# Shaping a minibinder against a response regulator receiver protein

Let's begin with the surface our binder covers. The target, a response regulator receiver protein, offers a helix bearing leucines, a tyrosine and an arginine, and beside it loops with a proline, aromatic rings and accessible backbone.

The target sequence: MTAERTVLLVEDNDDLASLYRRYLDGEYRVRSARTGREAIRKATPAVDLVVLDHKLPDMLGTDIHDQFRTSGLTTPVVMVSGTDPELLPDSDGIAAWLIKPFYKEELQETVQAVLTAAEPER

Our starting binder, 66 residues long: SREDMEDLYIQYFALLAEHPDPEVAVSLFIRQIERILKEQPLSPELRRSYEEVLRRFREIKARLQQ

Folding the sequences together gives this model.
Amino acid sequence: MTAERTVLLVEDNDDLASLYRRYLDGEYRVRSARTGREAIRKATPAVDLVVLDHKLPDMLGTDIHDQFRTSGLTTPVVMVSGTDPELLPDSDGIAAWLIKPFYKEELQETVQAVLTAAEPER
Amino acid sequence: SREDMEDLYIQYFALLAEHPDPEVAVSLFIRQIERILKEQPLSPELRRSYEEVLRRFREIKARLQQ
Repeated sequence: MTAERTVLLVEDNDDLASLYRRYLDGEYRVRSARTGREAIRKATPAVDLVVLDHKLPDMLGTDIHDQFRTSGLTTPVVMVSGTDPELLPDSDGIAAWLIKPFYKEELQETVQAVLTAAEPER
Repeated sequence: SREDMEDLYIQYFALLAEHPDPEVAVSLFIRQIERILKEQPLSPELRRSYEEVLRRFREIKARLQQ
């Protein structure tokens, strides 16, 4: 139907990364990063969406998002957080937040909706 | 199913790593499971799995508060 979309999954916890990859496999090409620095290196224009854990060993997810925008990248970001929803930072430009735990279809539907909204011609 | 419950446990342990105080981690996990059960159209099997995990974690929370 459409060209396969590429999702960059940024998560340092191996079991959680495997879980998210399993939820996304079959619909998307998934690339992985375990740190903010690795994510910045891998966030090429070929990546259609970033699923980004807010808390990484080297950086906060919101700092990584800010760095993407400063670099001229407009790739949509879905931020994943384990924080209290009432304590989420004001982060203009984050396409969506997912609060841990979430179920399989919640991730799939959020990614699909964000990708659909990012399409320039539909 | 047991796989659905195990997926939730993986997410709990990731949450505990983020919030090492078990009372905080358990409370946040419970709140999120409650919101999912209230707001999302889960299949009956998945709903039963979430309800069982919720029951177990409410018991854990009660023990942590003793």

Every structure and outcome here comes from a structural model: plausible, but computed rather than measured.

The binder's first helix lays D7, I10, Q11 and A14 against the target helix, while Q11 also reaches the backbone of target F102. Its second helix gathers F29, Q32 and I33 around target P101. We compare each mutant with the working design, the best so far. Residues belong to the binder unless I call them the target's.

## L28R+E59A

L28R+E59A ranks lower than the starting design. In the second helix, L28 rests against target D84, whereas arginine only grazes that loop. Position 59, in the third helix, makes no lasting contact either way, so lost packing may be the cost.

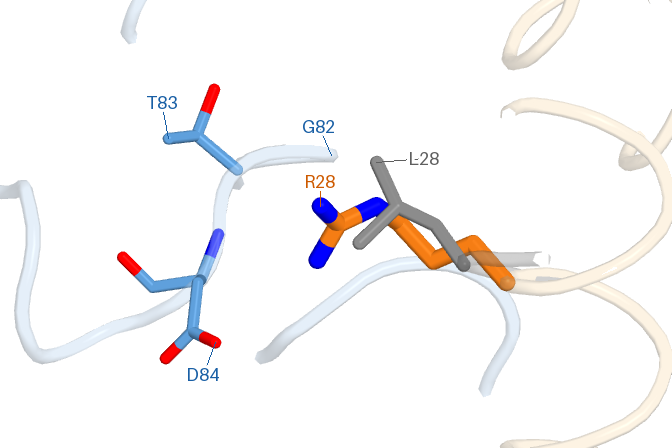
L28R by target G82, T83 and D84, with the old side chain gray, the new orange and target residues blue. Each close-up shows one of several predicted models, with close polar atoms joined by dashes; only those that persist from model to model count as bonds in the text.

## D7K+F29V

The calculation strongly disfavors D7K+F29V. D7 lies against target L19, forms a salt bridge with target R22 and hydrogen-bonds to target Y23, while F29 covers target P101. The mutant has no reliable placement. Lysine plausibly repels the arginine, and valine may fall short of the proline.

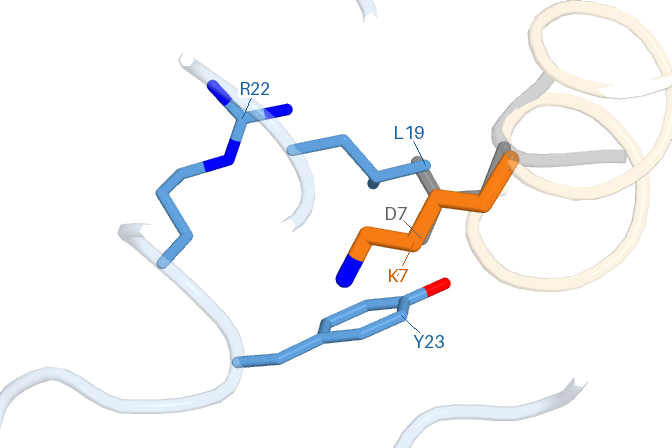
D7K by target L19, R22 and Y23.

## D7Y+Q11V

D7Y+Q11V ranks far lower, and the model cannot dock it confidently. Tyrosine removes the charge facing target R22, and valine cannot make glutamine's side-chain hydrogen bond to the backbone of target F102. Either loss could matter.

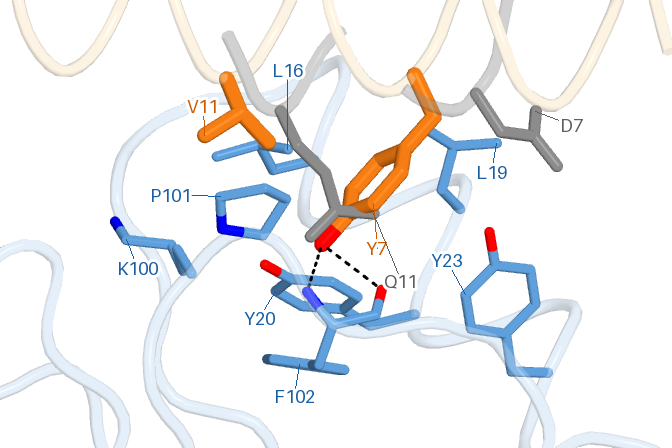
D7Y+Q11V among target L19, Y23, P101, F102 and their neighbors.

## D7A+R31K+R35G

D7A+R31K+R35G is disfavored. Alanine still touches target L19 but gives up both polar links. In the second helix, K31 preserves the salt bridge to target D84, and position 35 stays unengaged. I suspect the missing aspartate, though glycine could also loosen the helix.

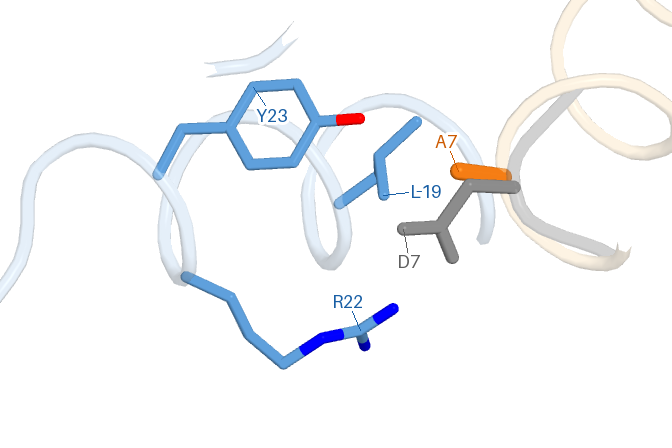
D7A by target L19, R22 and Y23.

## I10V+Q11M+F29M

I10V+Q11M+F29M ranks lower. All three positions keep their packing partners, but methionine merely leans on target F102 where glutamine bonds to its backbone. That may be a poor trade, although some second-helix packing disappears too.

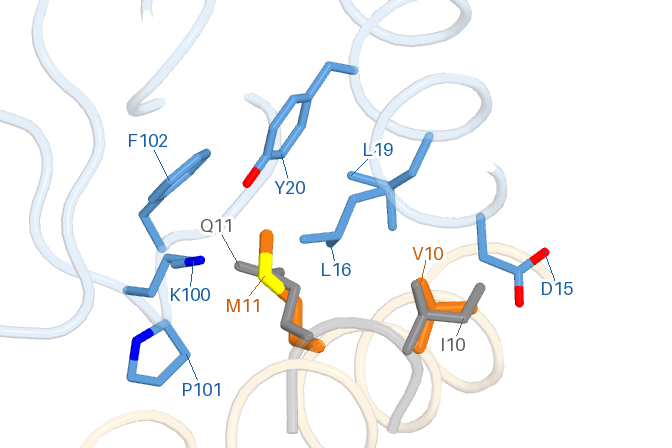
I10V+Q11M near target D15, L16, L19, P101 and F102.

## I10R+R31Y

I10R+R31Y is heavily disfavored, with no dependable pose. A long, charged side chain replaces the isoleucine against target D15 and L16, and tyrosine cannot keep R31's salt bridge to target D84. Both could contribute.

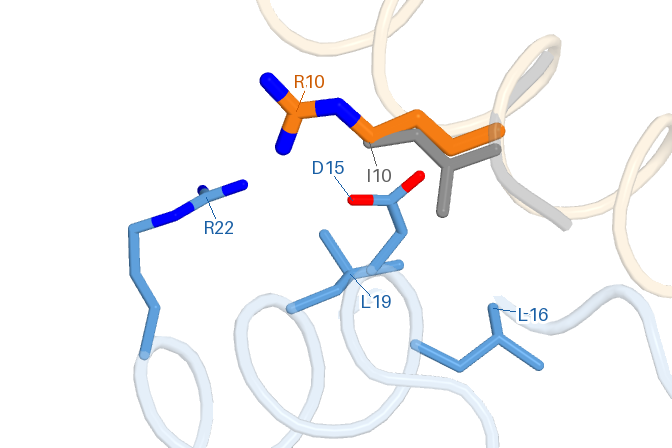
I10R by target D15, L16, L19 and R22.

## L42Y+E59A

L42Y+E59A ranks higher and becomes the working design. Loop residue L42 touches target Y103, yet neither new side chain holds a target contact. Elsewhere, I36 now meets target Y103, D7 adds packing with target Y23, and I10 replaces Q11 against target L19. The benefit may be indirect, and we cannot credit either substitution alone.

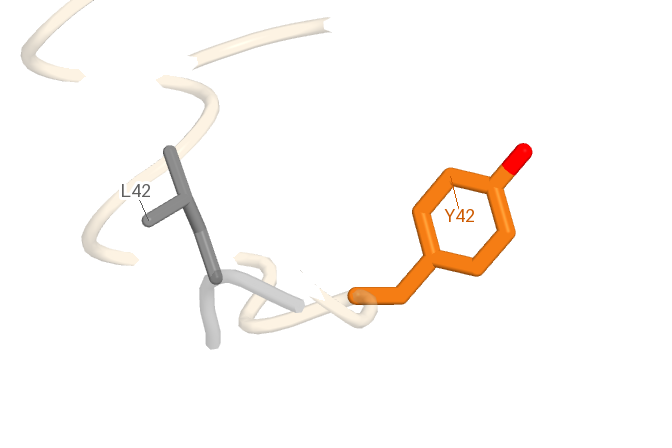
L42Y, with the old binder laid onto the new pose and no target residue close enough to draw.

## E3D+D7V

E3D+D7V falls far down the ranking. E3 and D7, a helical turn apart, both form salt bridges with target R22. The shorter D3 loses its link, and V7 keeps only target L19, suggesting that hydrophobic contact cannot replace those polar bonds.

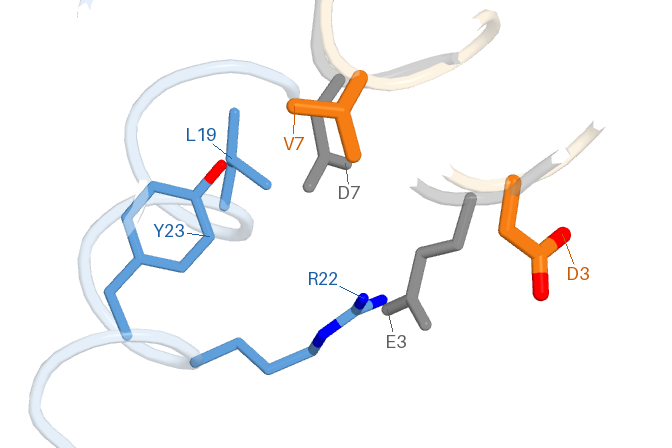
E3D+D7V by target L19, R22 and Y23.

## D7E+R35N+Y50E

D7E+R35N+Y50E ranks much lower. Glutamate at 7 keeps target L19 and Y23, but both salt bridges to target R22 vanish, so side-chain length may matter alongside charge. N35 also drops a salt bridge to target E106. In the third helix, E50 gains a hydrogen bond to target Y103, apparently without compensating.

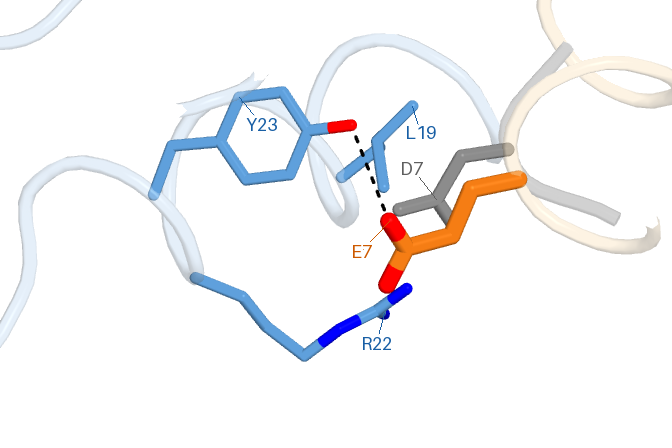
D7E by target L19, R22 and Y23.

## L15N+Q32L+I33W

The calculation sharply disfavors L15N+Q32L+I33W and leaves its placement uncertain. Asparagine replaces the leucine against target G82, L32 cannot reproduce glutamine's hydrogen bond to the backbone of target I99, and tryptophan may crowd target P101.

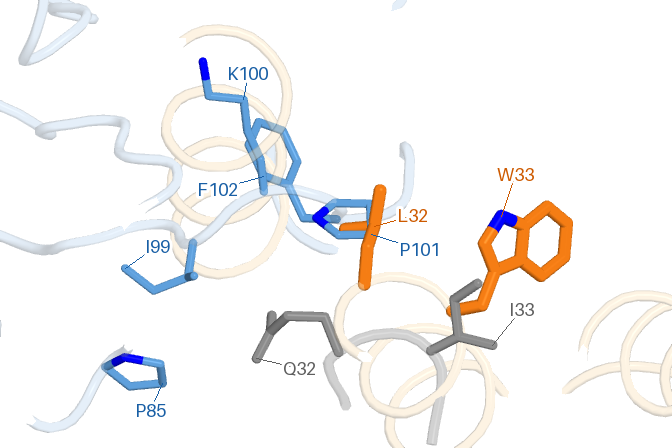
Q32L+I33W laid onto the earlier pose, near target I99, K100 and P101.

## P22N+L28R

P22N+L28R ranks far lower, without a trustworthy pose. P22 sits in the loop between the first two helices and has no stable target partner, while L28 rests on target D84. A looser loop or lost packing might be responsible.

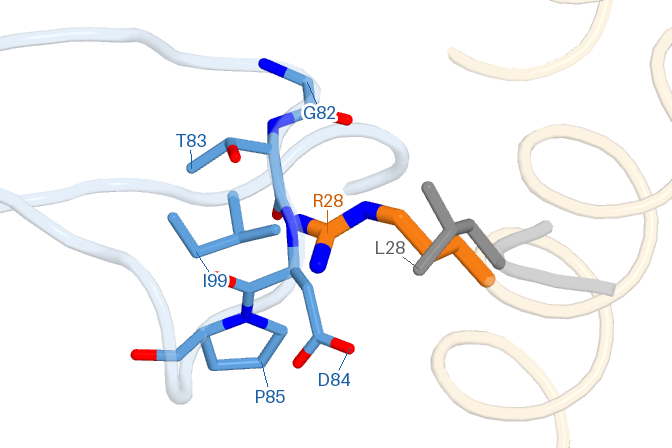
L28R laid onto the earlier pose, near target G82, T83 and D84.

## L15R+F29A

L15R+F29A is strongly disfavored, and no convincing arrangement emerges. Alanine removes the ring covering target P101. Arginine replaces the leucine on target G82, perhaps bringing positive charge too near target K100.

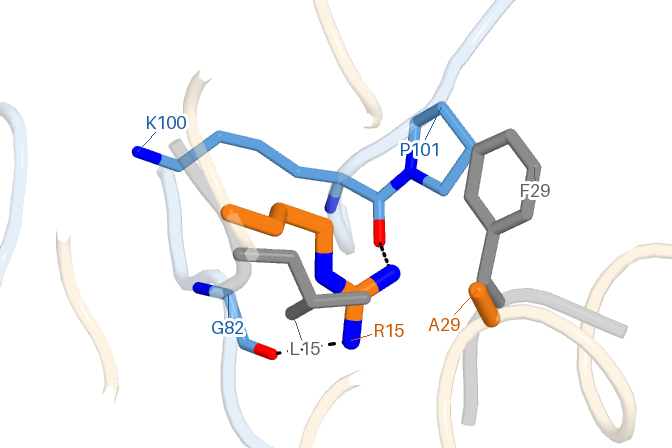
L15R+F29A by target G82, K100 and P101.

## L28R+E39Y

With L28R+E39Y, the design ranks much lower and cannot be placed reliably. The leucine against target D84 is gone again, while E39, late in the second helix, has no lasting contact to lose. The contacts explain little more.

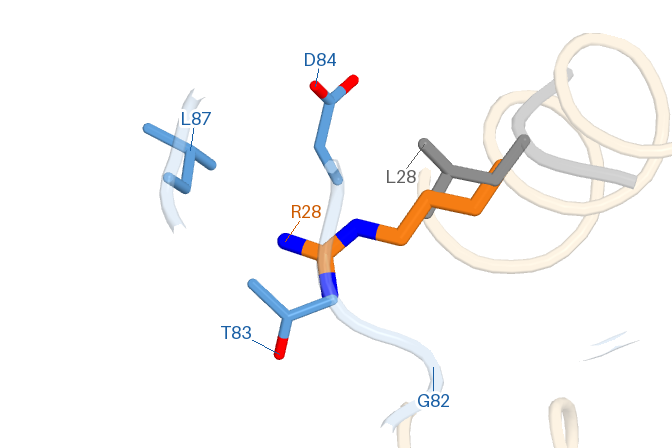
L28R by target G82, T83, D84 and L87.

## F13R+P22N+L28R

F13R+P22N+L28R is favored by the calculation, and all three substitutions join the working design. The binder shifts: N22 hydrogen-bonds to target T83, and R28 trades leucine's packing on target D84 for hydrogen bonds to the backbone of target G82 and K100. D4 and L8 gain target Y103, while I10 leaves the target's leucines.

Notice that only F13R separates this mutant from P22N+L28R, so it makes the difference in this setting. Yet position 13, in the first helix, holds no target contact before or after. The contacts don't explain its role; it may help the shifted pose form.

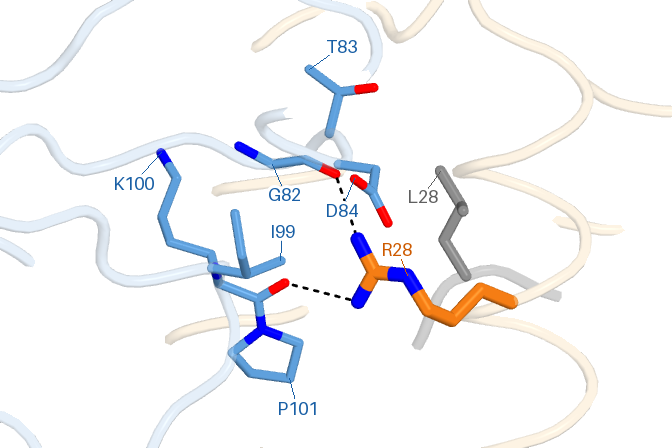
L28R among target G82, T83, K100 and their neighbors.

## D7S+F29V

D7S+F29V ranks lower. Serine keeps target L19 but loses target R22 and Y23, and valine no longer holds target P101. Both side chains are probably too small, and serine also lacks the charge.

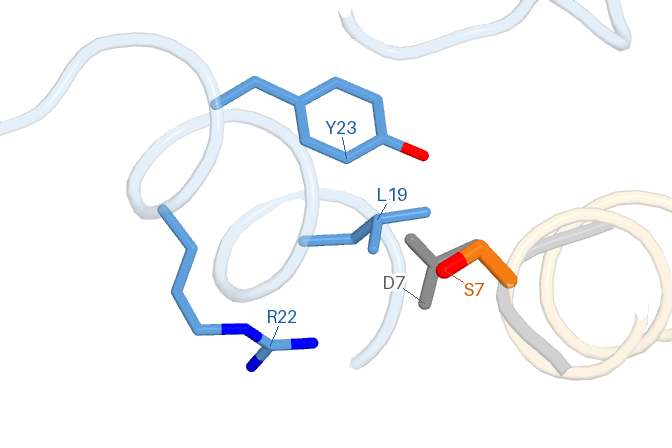
D7S by target L19, R22 and Y23.

## D7L+F29Y

The calculation heavily disfavors D7L+F29Y. Leucine retains only target L19. Tyrosine exchanges packing on target P101 for a hydrogen bond to the backbone of target G82, which seems insufficient to offset the losses.

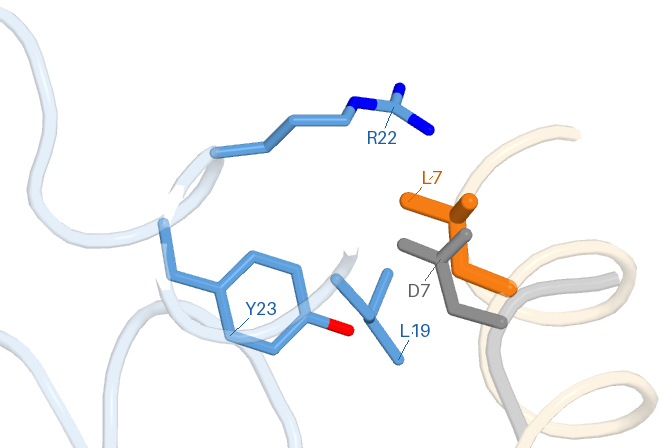
D7L by target L19, R22 and Y23.

## M5W+L15M+A25L

M5W+L15M+A25L ranks far lower. Methionine adds target P101 to leucine's contact with target K100, but F29 loses that proline and L8 loses target Y103. W5 and L25 give up glancing contacts with target Y103 and G82, respectively. The added bulk may disturb the neighboring fit.

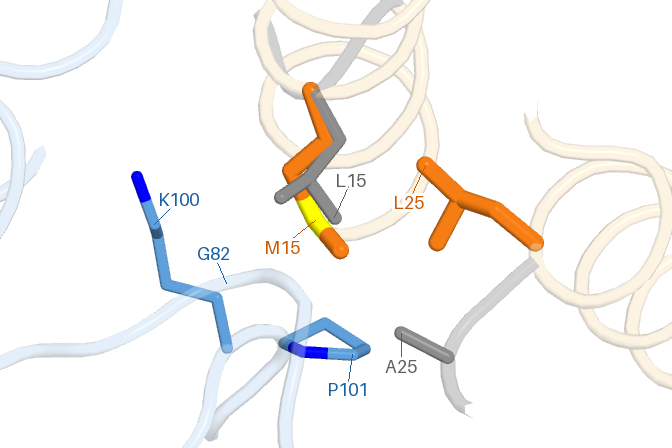
L15M+A25L by target G82, K100 and P101.

## D7P+H19Q+F29L

D7P+H19Q+F29L is disfavored by a wide margin. L29 still covers target P101, and loop position 19 only brushes the target either way. Proline is the likeliest cause, since it loses target R22 and Y23 and may distort the first helix.

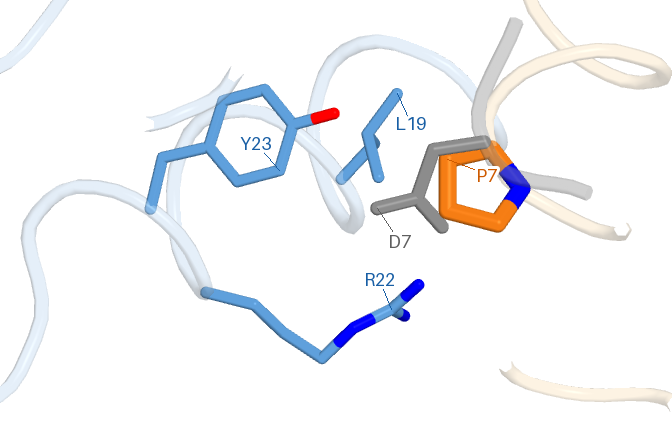
D7P by target L19, R22 and Y23.

## F13R+P22N+L28R+L42Y+E59A

Our best design carries these five substitutions. It ranks far higher than the start, and its interface is predicted with confidence.

Its sequence: SREDMEDLYIQYRALLAEHPDNEVAVSRFIRQIERILKEQPYSPELRRSYEEVLRRFRAIKARLQQ

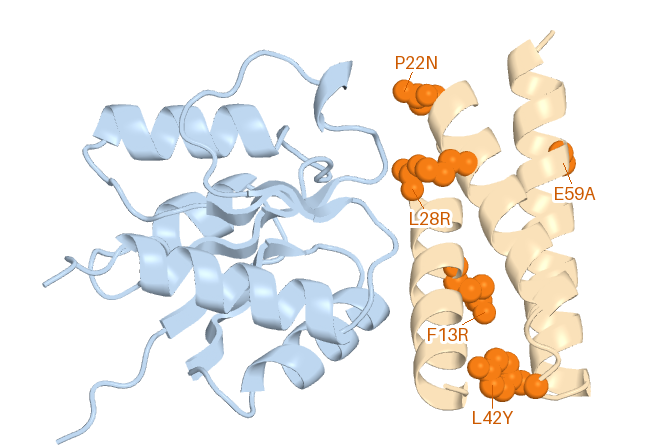
The whole final complex, target pale blue and binder pale orange, with side chains that differ from the start as orange spheres.

So what does this target want? Along its helix, the predictions favor aspartate at binder position 7, engaging target L19, R22 and Y23, supported by glutamate at 3. Every mutant replacing D7 ranks lower, even with glutamate, although each carries other substitutions too.

Around target P101, they favor hydrophobic packing from L8, Y12 and F29, with glutamine at 11 bonding to the backbone of target F102. I10 and A14 cover target D15 and L16, while L15 and E18 meet target K100 through packing and a salt bridge. The target's loops also accept hydrogen bonds from N22 and R28, a pair favored here only alongside R13.

The predictions argue against stripping acidic partners from target R22, trading hydrogen bonds to the target's backbone for hydrophobic side chains, and replacing or crowding the phenylalanine on target P101.